The target is an HTH marR-type domain-containing protein.

Target sequence: MEADEAVETIQREMTAFARRARASAGRMHPELSLVSYTLLGHLEESGGCRATDLAAHYALDKSTVSRQVAALERARLIERRVDPDDHRVQVLHLTAAGRRILAQVTESRRTAFRERLAGWPREDLERFAAYLVRYNAWSPESAGDEAEGR

Starting minibinder: SEARKRALYAQFVFDIKDAHADLKSGRLTEAEFVDESLGLFAYFVQEWEARFGFPEDEDAEDAVPEVTAEFDGDAARLTFTHGNYFHIVLDLR

Predicted starting complex, target first:
Amino acid sequence: MEADEAVETIQREMTAFARRARASAGRMHPELSLVSYTLLGHLEESGGCRATDLAAHYALDKSTVSRQVAALERARLIERRVDPDDHRVQVLHLTAAGRRILAQVTESRRTAFRERLAGWPREDLERFAAYLVRYNAWSPESAGDEAEGR
Amino acid sequence: SEARKRALYAQFVFDIKDAHADLKSGRLTEAEFVDESLGLFAYFVQEWEARFGFPEDEDAEDAVPEVTAEFDGDAARLTFTHGNYFHIVLDLR
Repeated sequence: MEADEAVETIQREMTAFARRARASAGRMHPELSLVSYTLLGHLEESGGCRATDLAAHYALDKSTVSRQVAALERARLIERRVDPDDHRVQVLHLTAAGRRILAQVTESRRTAFRERLAGWPREDLERFAAYLVRYNAWSPESAGDEAEGR
Repeated sequence: SEARKRALYAQFVFDIKDAHADLKSGRLTEAEFVDESLGLFAYFVQEWEARFGFPEDEDAEDAVPEVTAEFDGDAARLTFTHGNYFHIVLDLR
């Protein structure tokens, strides 16, 4: 296979991969948008954070974050607590229910991924993982210092 | 904004057409294509709600994304519905 043909195949397969990831997300957690899932994951990782920090951290539109925070709070998946160091500040935390649904969705995604790779020989999995690490190590934005000038 | 709504819709249409190309090449069966199209529509609905909301909160939360498909050889007509907010017909050749 010529190098140009291989590159075209990779491009086509990466396009299909992204499409299938979106389709999979739509099927697996219909009750939890990708934005909400991402917010819950961040709250688990950080142990809590301010709503303003969420918007900044994910470079999301503030109205989008506010809408999703309100929805998650209404569903009792998160709660607000007053910051003990500054009572004017409220910090978002996962509830027990929020931790449970995050764990369920995370496990569902992991299981689906394992099923897709089921039957692959171990050597092929190791090669594929190594190729993806190599491919992802390069970025147009990480190559340019201009990305940090924002 | 209207530009952001157009971009999200364009991504949805592109994804359906890309999946249809895989149907035509034999990489997807009809059943797989319909299943993937439903997933893509469900994703589109979720992202639309998250970014733009719907005029009436209660309708969107109770509705379920649906797709029906009619095939004629390689051609397909997909009808996507979600509550009172989306009725989309795509004719694919």

All structures and binding effects here are computed, not measured.

## Trial 1: Position 18

Binder Asp18 lies against target Arg19, holding it through a salt bridge and a backbone hydrogen bond. Should we worry about Asp18→Trp?

Prediction: Yes, binding is expected to worsen. Tryptophan still rests on target Arg19 but forms neither bond. Binder Phe14 also loses target Thr15, and binder Glu36 its bridge to target Arg20. Bulk seems a poor replacement for charge here, and the starting design remains the baseline.

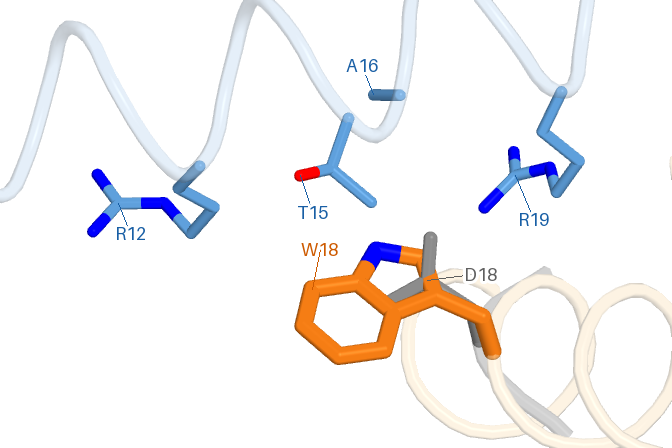
Asp18→Trp with target Arg12, Thr15, Ala16 and Arg19, showing the old side chain in gray, the new in orange and target residues in blue. Only one of the repeated predictions is pictured each time, with dashes for its possible hydrogen bonds; the text goes by what most predictions agree on, which may be fewer bonds.

## Trial 2: Positions 18, 35 and 46

Binder Asp18 and Asp35 pair with target Arg19 and Arg27, respectively, while binder Gln46 meets target His29, Pro30 and Ser33. Is Asp18→Trp + Asp35→Gln + Gln46→Asn positive, negative or null for affinity?

Prediction: Negative, most likely. The tryptophan settles on target Thr15, the glutamine only grazes target Arg27, and the asparagine touches target Ser33 and bonds to the Pro30 backbone. Lost salt bridges probably contribute, though Asp18→Trp was already unfavorable alone.

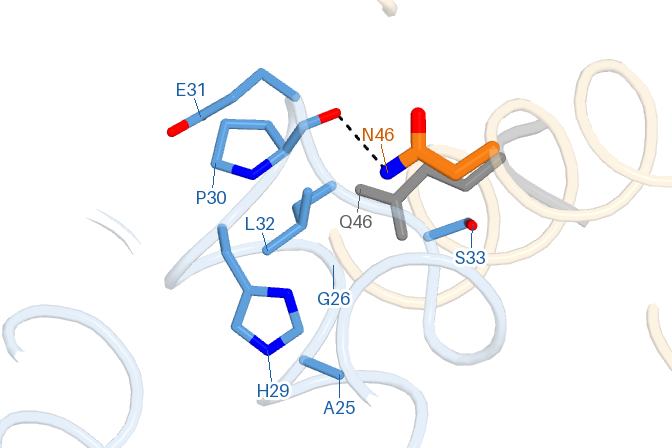
Gln46→Asn with target Ala25, Gly26 and His29 through Ser33.

## Trial 3: Position 40

Binder Leu40, on the second helix, nestles against target Arg19, Arg22 and Ala23. Would you expect Leu40→Asp to help the binder engage?

Prediction: No, it should greatly hinder engagement. Aspartate scarcely reaches target Arg19 and Ala23, and new contacts elsewhere, with target Asp61 and Gln68, do not compensate. An acid near arginines sounds attractive, but their side chains also have hydrocarbon stems. With the alanine, these probably form a patch that suits leucine.

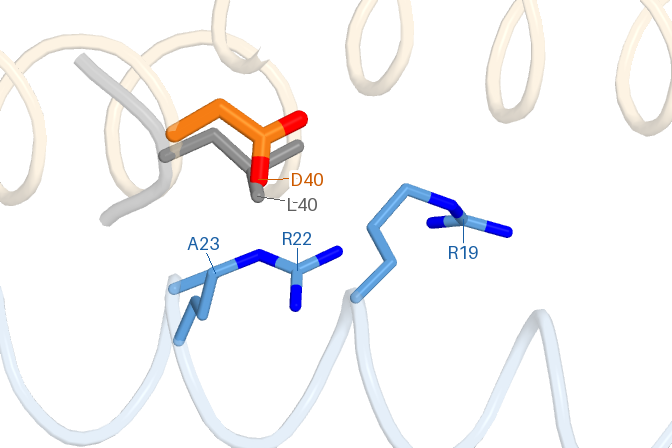
Leu40→Asp with target Arg19, Arg22 and Ala23.

## Trial 4: Positions 36, 43 and 51

Along the binder's second helix, Glu36 bridges target Arg19 and Arg20, Tyr43 leans on target Arg22, and Arg51 bonds through its backbone to target Arg67. Does Glu36→Tyr + Tyr43→Gln + Arg51→Ser improve binding?

Prediction: No, it makes modelled binding far worse. No reliable bound arrangement emerges. Removing an acid and an aromatic ring from their arginine partners may be responsible, but the effects cannot be separated.

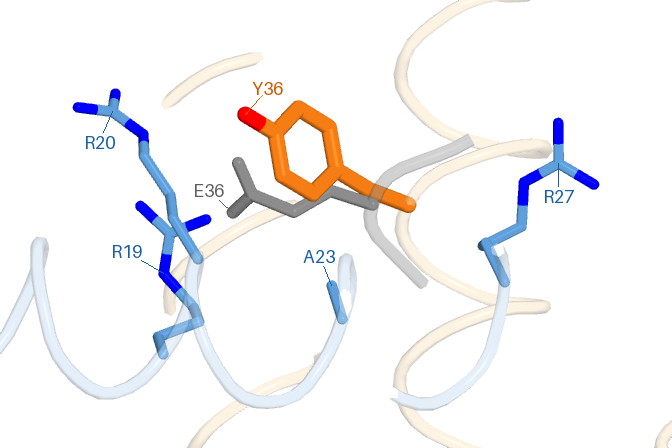
Glu36→Tyr with target Arg19, Arg20, Ala23 and Arg27.

## Trial 5: Positions 14, 39 and 47

Binder Phe14 rests on target Thr15. Binder Gly39 skims target Arg22, Ala23, Gly26 and Arg27, and binder Glu47 brushes target Leu34 and Val35. Would Phe14→Lys + Gly39→His + Glu47→Trp be a gain or a loss for binding?

Prediction: A large loss. The binder's placement becomes uncertain, so contacts cannot tell us why. Histidine might crowd the target helix, or lysine might repel nearby arginines.

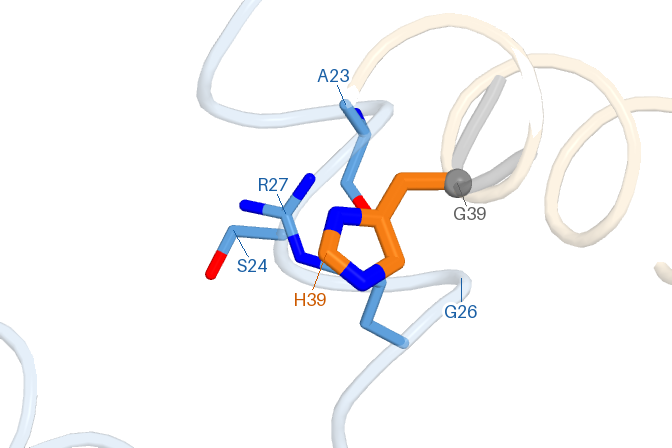
Gly39→His laid onto the baseline pose, with target Ala23, Ser24, Gly26 and Arg27.

## Trial 6: Positions 14, 18 and 22

On the binder's first helix, Phe14 contacts target Thr15, while Asp18 and Asp22 form salt bridges with target Arg19. Is Phe14→Tyr + Asp18→Ser + Asp22→Asn cause for concern?

Prediction: Yes, binding is predicted to weaken. Tyrosine keeps the packing and serine hydrogen-bonds to target Arg19, but asparagine makes only glancing contact. Binder Glu36 also loses its bridge to target Arg20. Neutralizing the acids around target Arg19 is a plausible cause.

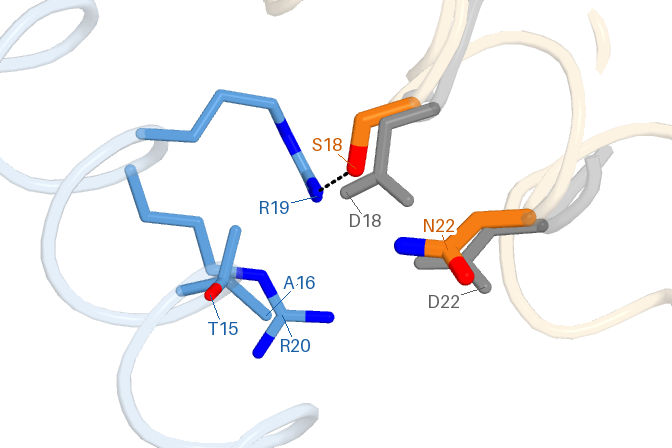
Asp18→Ser + Asp22→Asn with target Thr15, Ala16, Arg19 and Arg20.

## Trial 7: Positions 15, 36 and 39

Binder Asp15 lies against target Arg19 and pairs with target Arg22. Binder Glu36 bridges target Arg19 and Arg20, and binder Gly39 lightly touches the same helix. How would you rate Asp15→Tyr + Glu36→Ile + Gly39→Thr for affinity: positive, negative or null?

Prediction: Strongly negative, most likely. There is no dependable complex to inspect. Lost charge pairing and crowding at binder position 39 are both possible reasons.

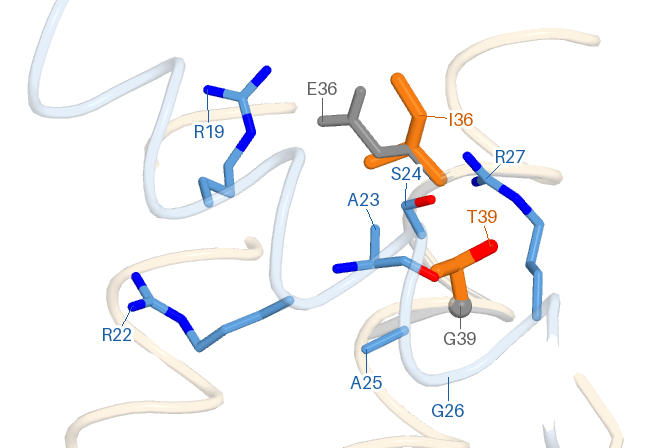
Gly39→Thr + Glu36→Ile laid onto the baseline pose, with target Arg19 and Arg22 through Arg27.

## Trial 8: Position 22

Binder Asp22, on the first helix, makes a salt bridge with target Arg19. Would you expect Asp22→Trp to help the binder engage?

Prediction: Yes, it should help. Tryptophan gives up the bridge and lies across target Ala16 and Arg20, while binder Gln46 gains a hydrogen bond to the target's Gly26 backbone. The broad ring probably covers surface that aspartate cannot, and other binder acids remain to pair with target Arg19. This variant becomes the baseline.

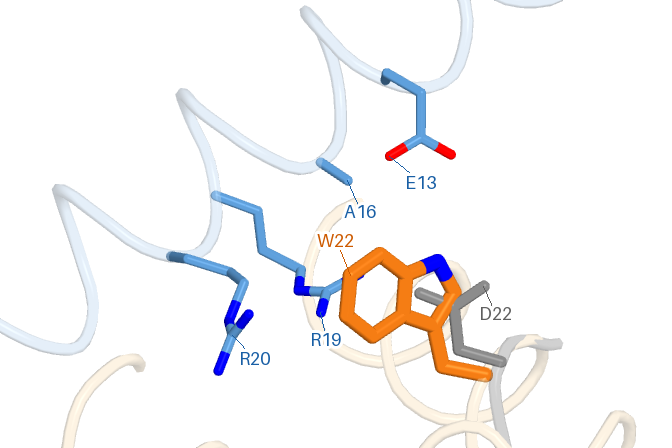
Asp22→Trp with target Glu13, Ala16, Arg19 and Arg20.

## Trial 9: Positions 46, 49 and 91

Binder Gln46 bonds to the target backbone at Gly26, His29 and Pro30 and touches target Ser33. Binder Glu49 hardly reaches target Arg67 and Gln68, and binder Asp91, on a strand, has no lasting contact. Does Gln46→Glu + Glu49→Asp + Asp91→Asn improve binding?

Prediction: Yes, computed binding improves. Binder Glu46 sits against target Ser33 and Leu34, bonding to the latter's backbone. Binder Asp49 hydrogen-bonds to target Thr64 and forms a salt bridge with target Arg67, while the new asparagine stays unengaged. Elsewhere, binder Tyr43 gains target Ala25 and binder Ala50 bonds backbone to backbone with target Asp61, although some contacts disappear, including the bridge from binder Glu36 to target Arg20.

The second helix seems better seated, but no single substitution can take the credit. All three join Trp22 in the baseline.

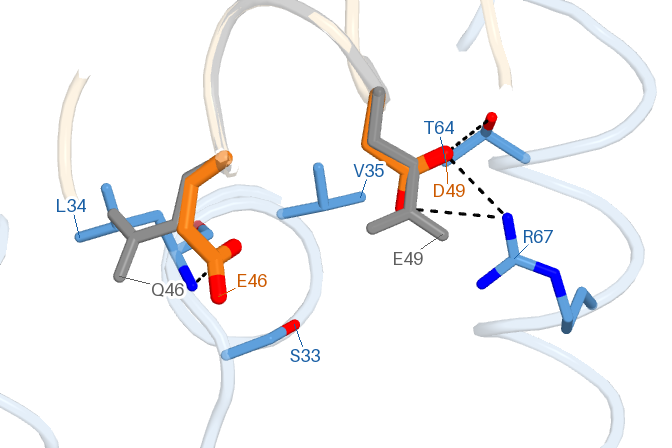
Gln46→Glu + Glu49→Asp, the old binder laid onto the new pose, with target Ser33, Leu34, Val35, Thr64 and Arg67.

## Trial 10: Positions 11, 27 and 40

Binder Gln11 touches target Arg22, the binder's own loop residue Arg27 pairs with target Glu13, and binder Leu40 covers target Arg19, Arg22 and Ala23. Would Gln11→Tyr + Arg27→Tyr + Leu40→Gln be a gain or a loss for binding?

Prediction: A large loss. The binder finds no convincing position. A polar residue at its position 40 is a reasonable suspect, given trial 3, though the other substitutions may contribute.

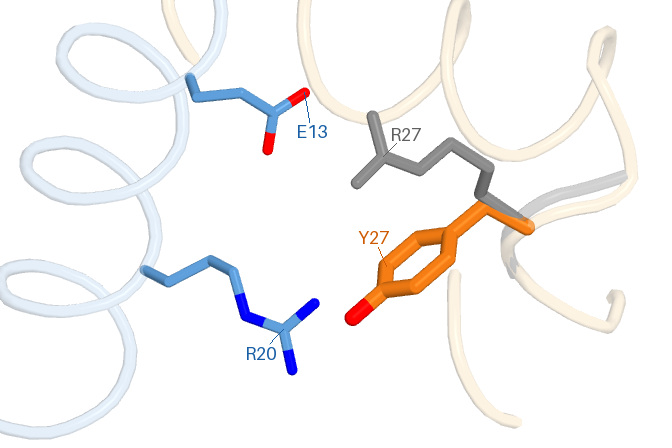
Binder Arg27→Tyr laid onto the baseline pose, with target Glu13 and Arg20.

## Trial 11: Positions 11, 18 and 46

Binder Gln11 meets target Arg22, binder Asp18 holds target Arg19, and binder Glu46 contacts target Ser33 and Leu34. Should Gln11→Asp + Asp18→Leu + Glu46→Asp worry us?

Prediction: Yes, binding is expected to worsen sharply. The complex is too uncertain to reveal contacts. Leucine cannot make the salt bridge, which fits the earlier replacements of binder Asp18, and the shorter acid at position 46 may miss the target backbone.

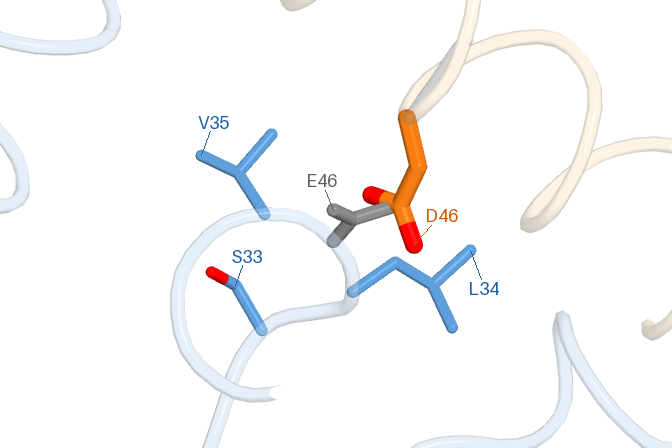
Glu46→Asp laid onto the baseline pose, with target Ser33, Leu34 and Val35.

## Trial 12: Position 82

Binder His82 sits on the second strand, without persistent target contact. Is His82→Phe positive, negative or null for affinity?

Prediction: Null, most likely. Phenylalanine finds no partner on the target either, presumably because it lies outside the interface. The baseline keeps histidine.

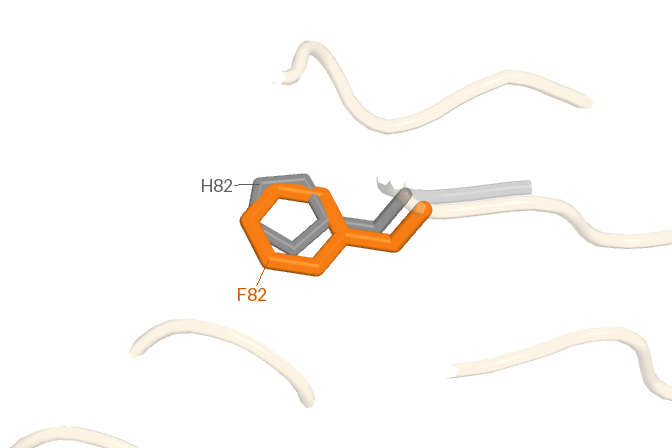
His82→Phe, with no target residue close enough to draw.

## Trial 13: Positions 15, 36 and 49

Binder Asp15, Glu36 and Asp49 form salt bridges with target Arg22, Arg19 and Arg67, respectively. Would you expect Asp15→Leu + Glu36→Arg + Asp49→Thr to help the binder engage?

Prediction: No, it should severely hinder engagement. No trustworthy binding geometry results. Stripping away these acids while adding a positive charge probably clashes with this arginine-rich surface.

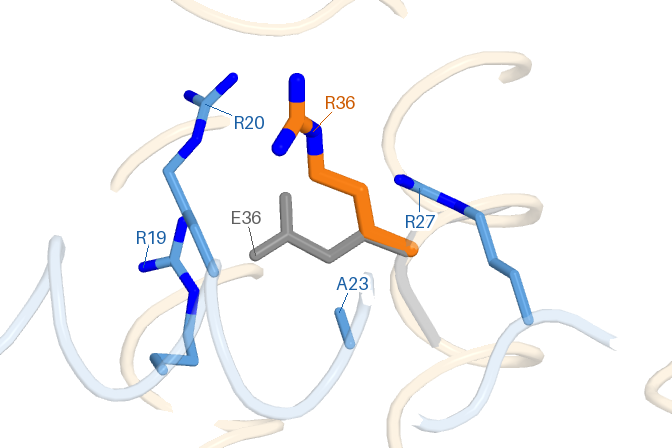
Glu36→Arg laid onto the baseline pose, with target Arg19, Arg20, Ala23 and Arg27.

## Trial 14: Positions 22, 46 and 93

Binder Trp22 covers target Ala16 and Arg20, binder Glu46 meets target Ser33 and Leu34, and the binder's terminal Arg93 has no regular target partner. Does Trp22→Asp + Glu46→Gln + Arg93→Asn improve binding?

Prediction: No, it makes computed binding worse. Aspartate recovers the bridge to target Arg19, glutamine returns to the target's Gly26 and Pro30 backbone, and asparagine stays uninvolved. Binder Glu36 regains target Arg20, but loses target Ala23, and binder Tyr43 leaves target Ala25. Trial 8 suggests that losing the tryptophan explains at least part of the decline.

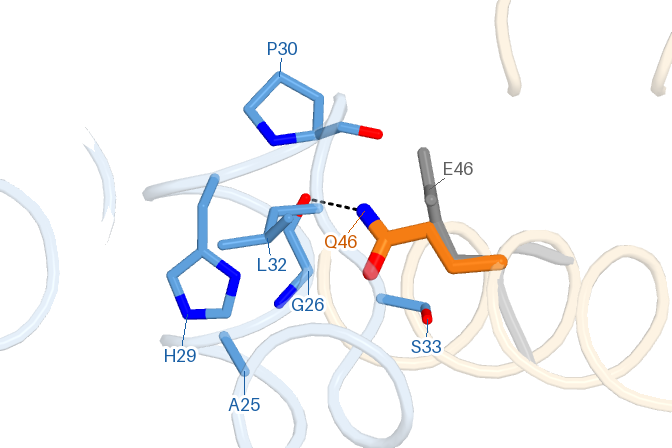
Glu46→Gln, the old binder laid onto the new pose, with target Ala25, Gly26, His29, Pro30, Leu32 and Ser33.

## Trial 15: Position 60

Binder Ala60 lies in a loop with no sustained target contact. Would Ala60→Asp be a gain or a loss for binding?

Prediction: Neither one. Aspartate also stays clear of the target, so its charge is probably too distant to matter. The baseline is unchanged.

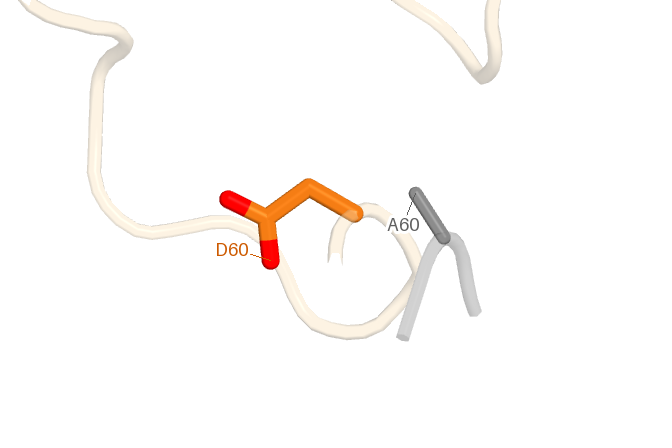
Ala60→Asp, with no target residue near enough to show.

## What does this target want?

The best design by predicted binding comes from trial 9. It carries Asp22→Trp + Gln46→Glu + Glu49→Asp + Asp91→Asn, and its interface is modelled with confidence.

Final sequence: SEARKRALYAQFVFDIKDAHAWLKSGRLTEAEFVDESLGLFAYFVEEWDARFGFPEDEDAEDAVPEVTAEFDGDAARLTFTHGNYFHIVLNLR

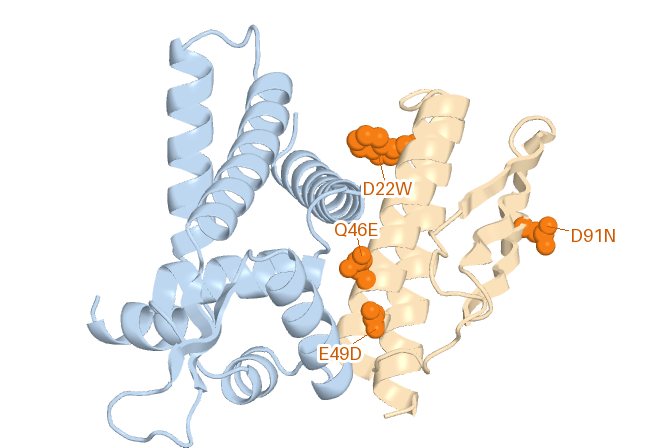
The whole final complex, with the target pale blue, the binder pale orange and side chains that differ from the start as orange spheres.

The predictions favor acids that reach the target's arginines: binder Asp18 and Glu36 for target Arg19, Asp15 for target Arg22, Asp35 for target Arg27, and Asp49 for target Arg67 and nearby Thr64. Of these, only Asp18 was tested alone.

They also favor hydrophobic packing among those charges. Binder Leu40 suits the patch formed by target Arg19, Arg22 and Ala23, and at binder position 22, tryptophan against target Ala16 and Arg20 outperforms a salt-bridging aspartate. With less certainty, since they changed only in combinations, the predictions support the binder's aromatic Phe14 and Tyr43, its small Gly39, and Glu46 reaching the target's Leu34 backbone.

They argue against making binder position 40 polar, removing the acid at 18, or bringing positive charge toward the target's arginines. The substitutions tried outside the interface, at binder positions 60 and 82, leave predicted binding about the same.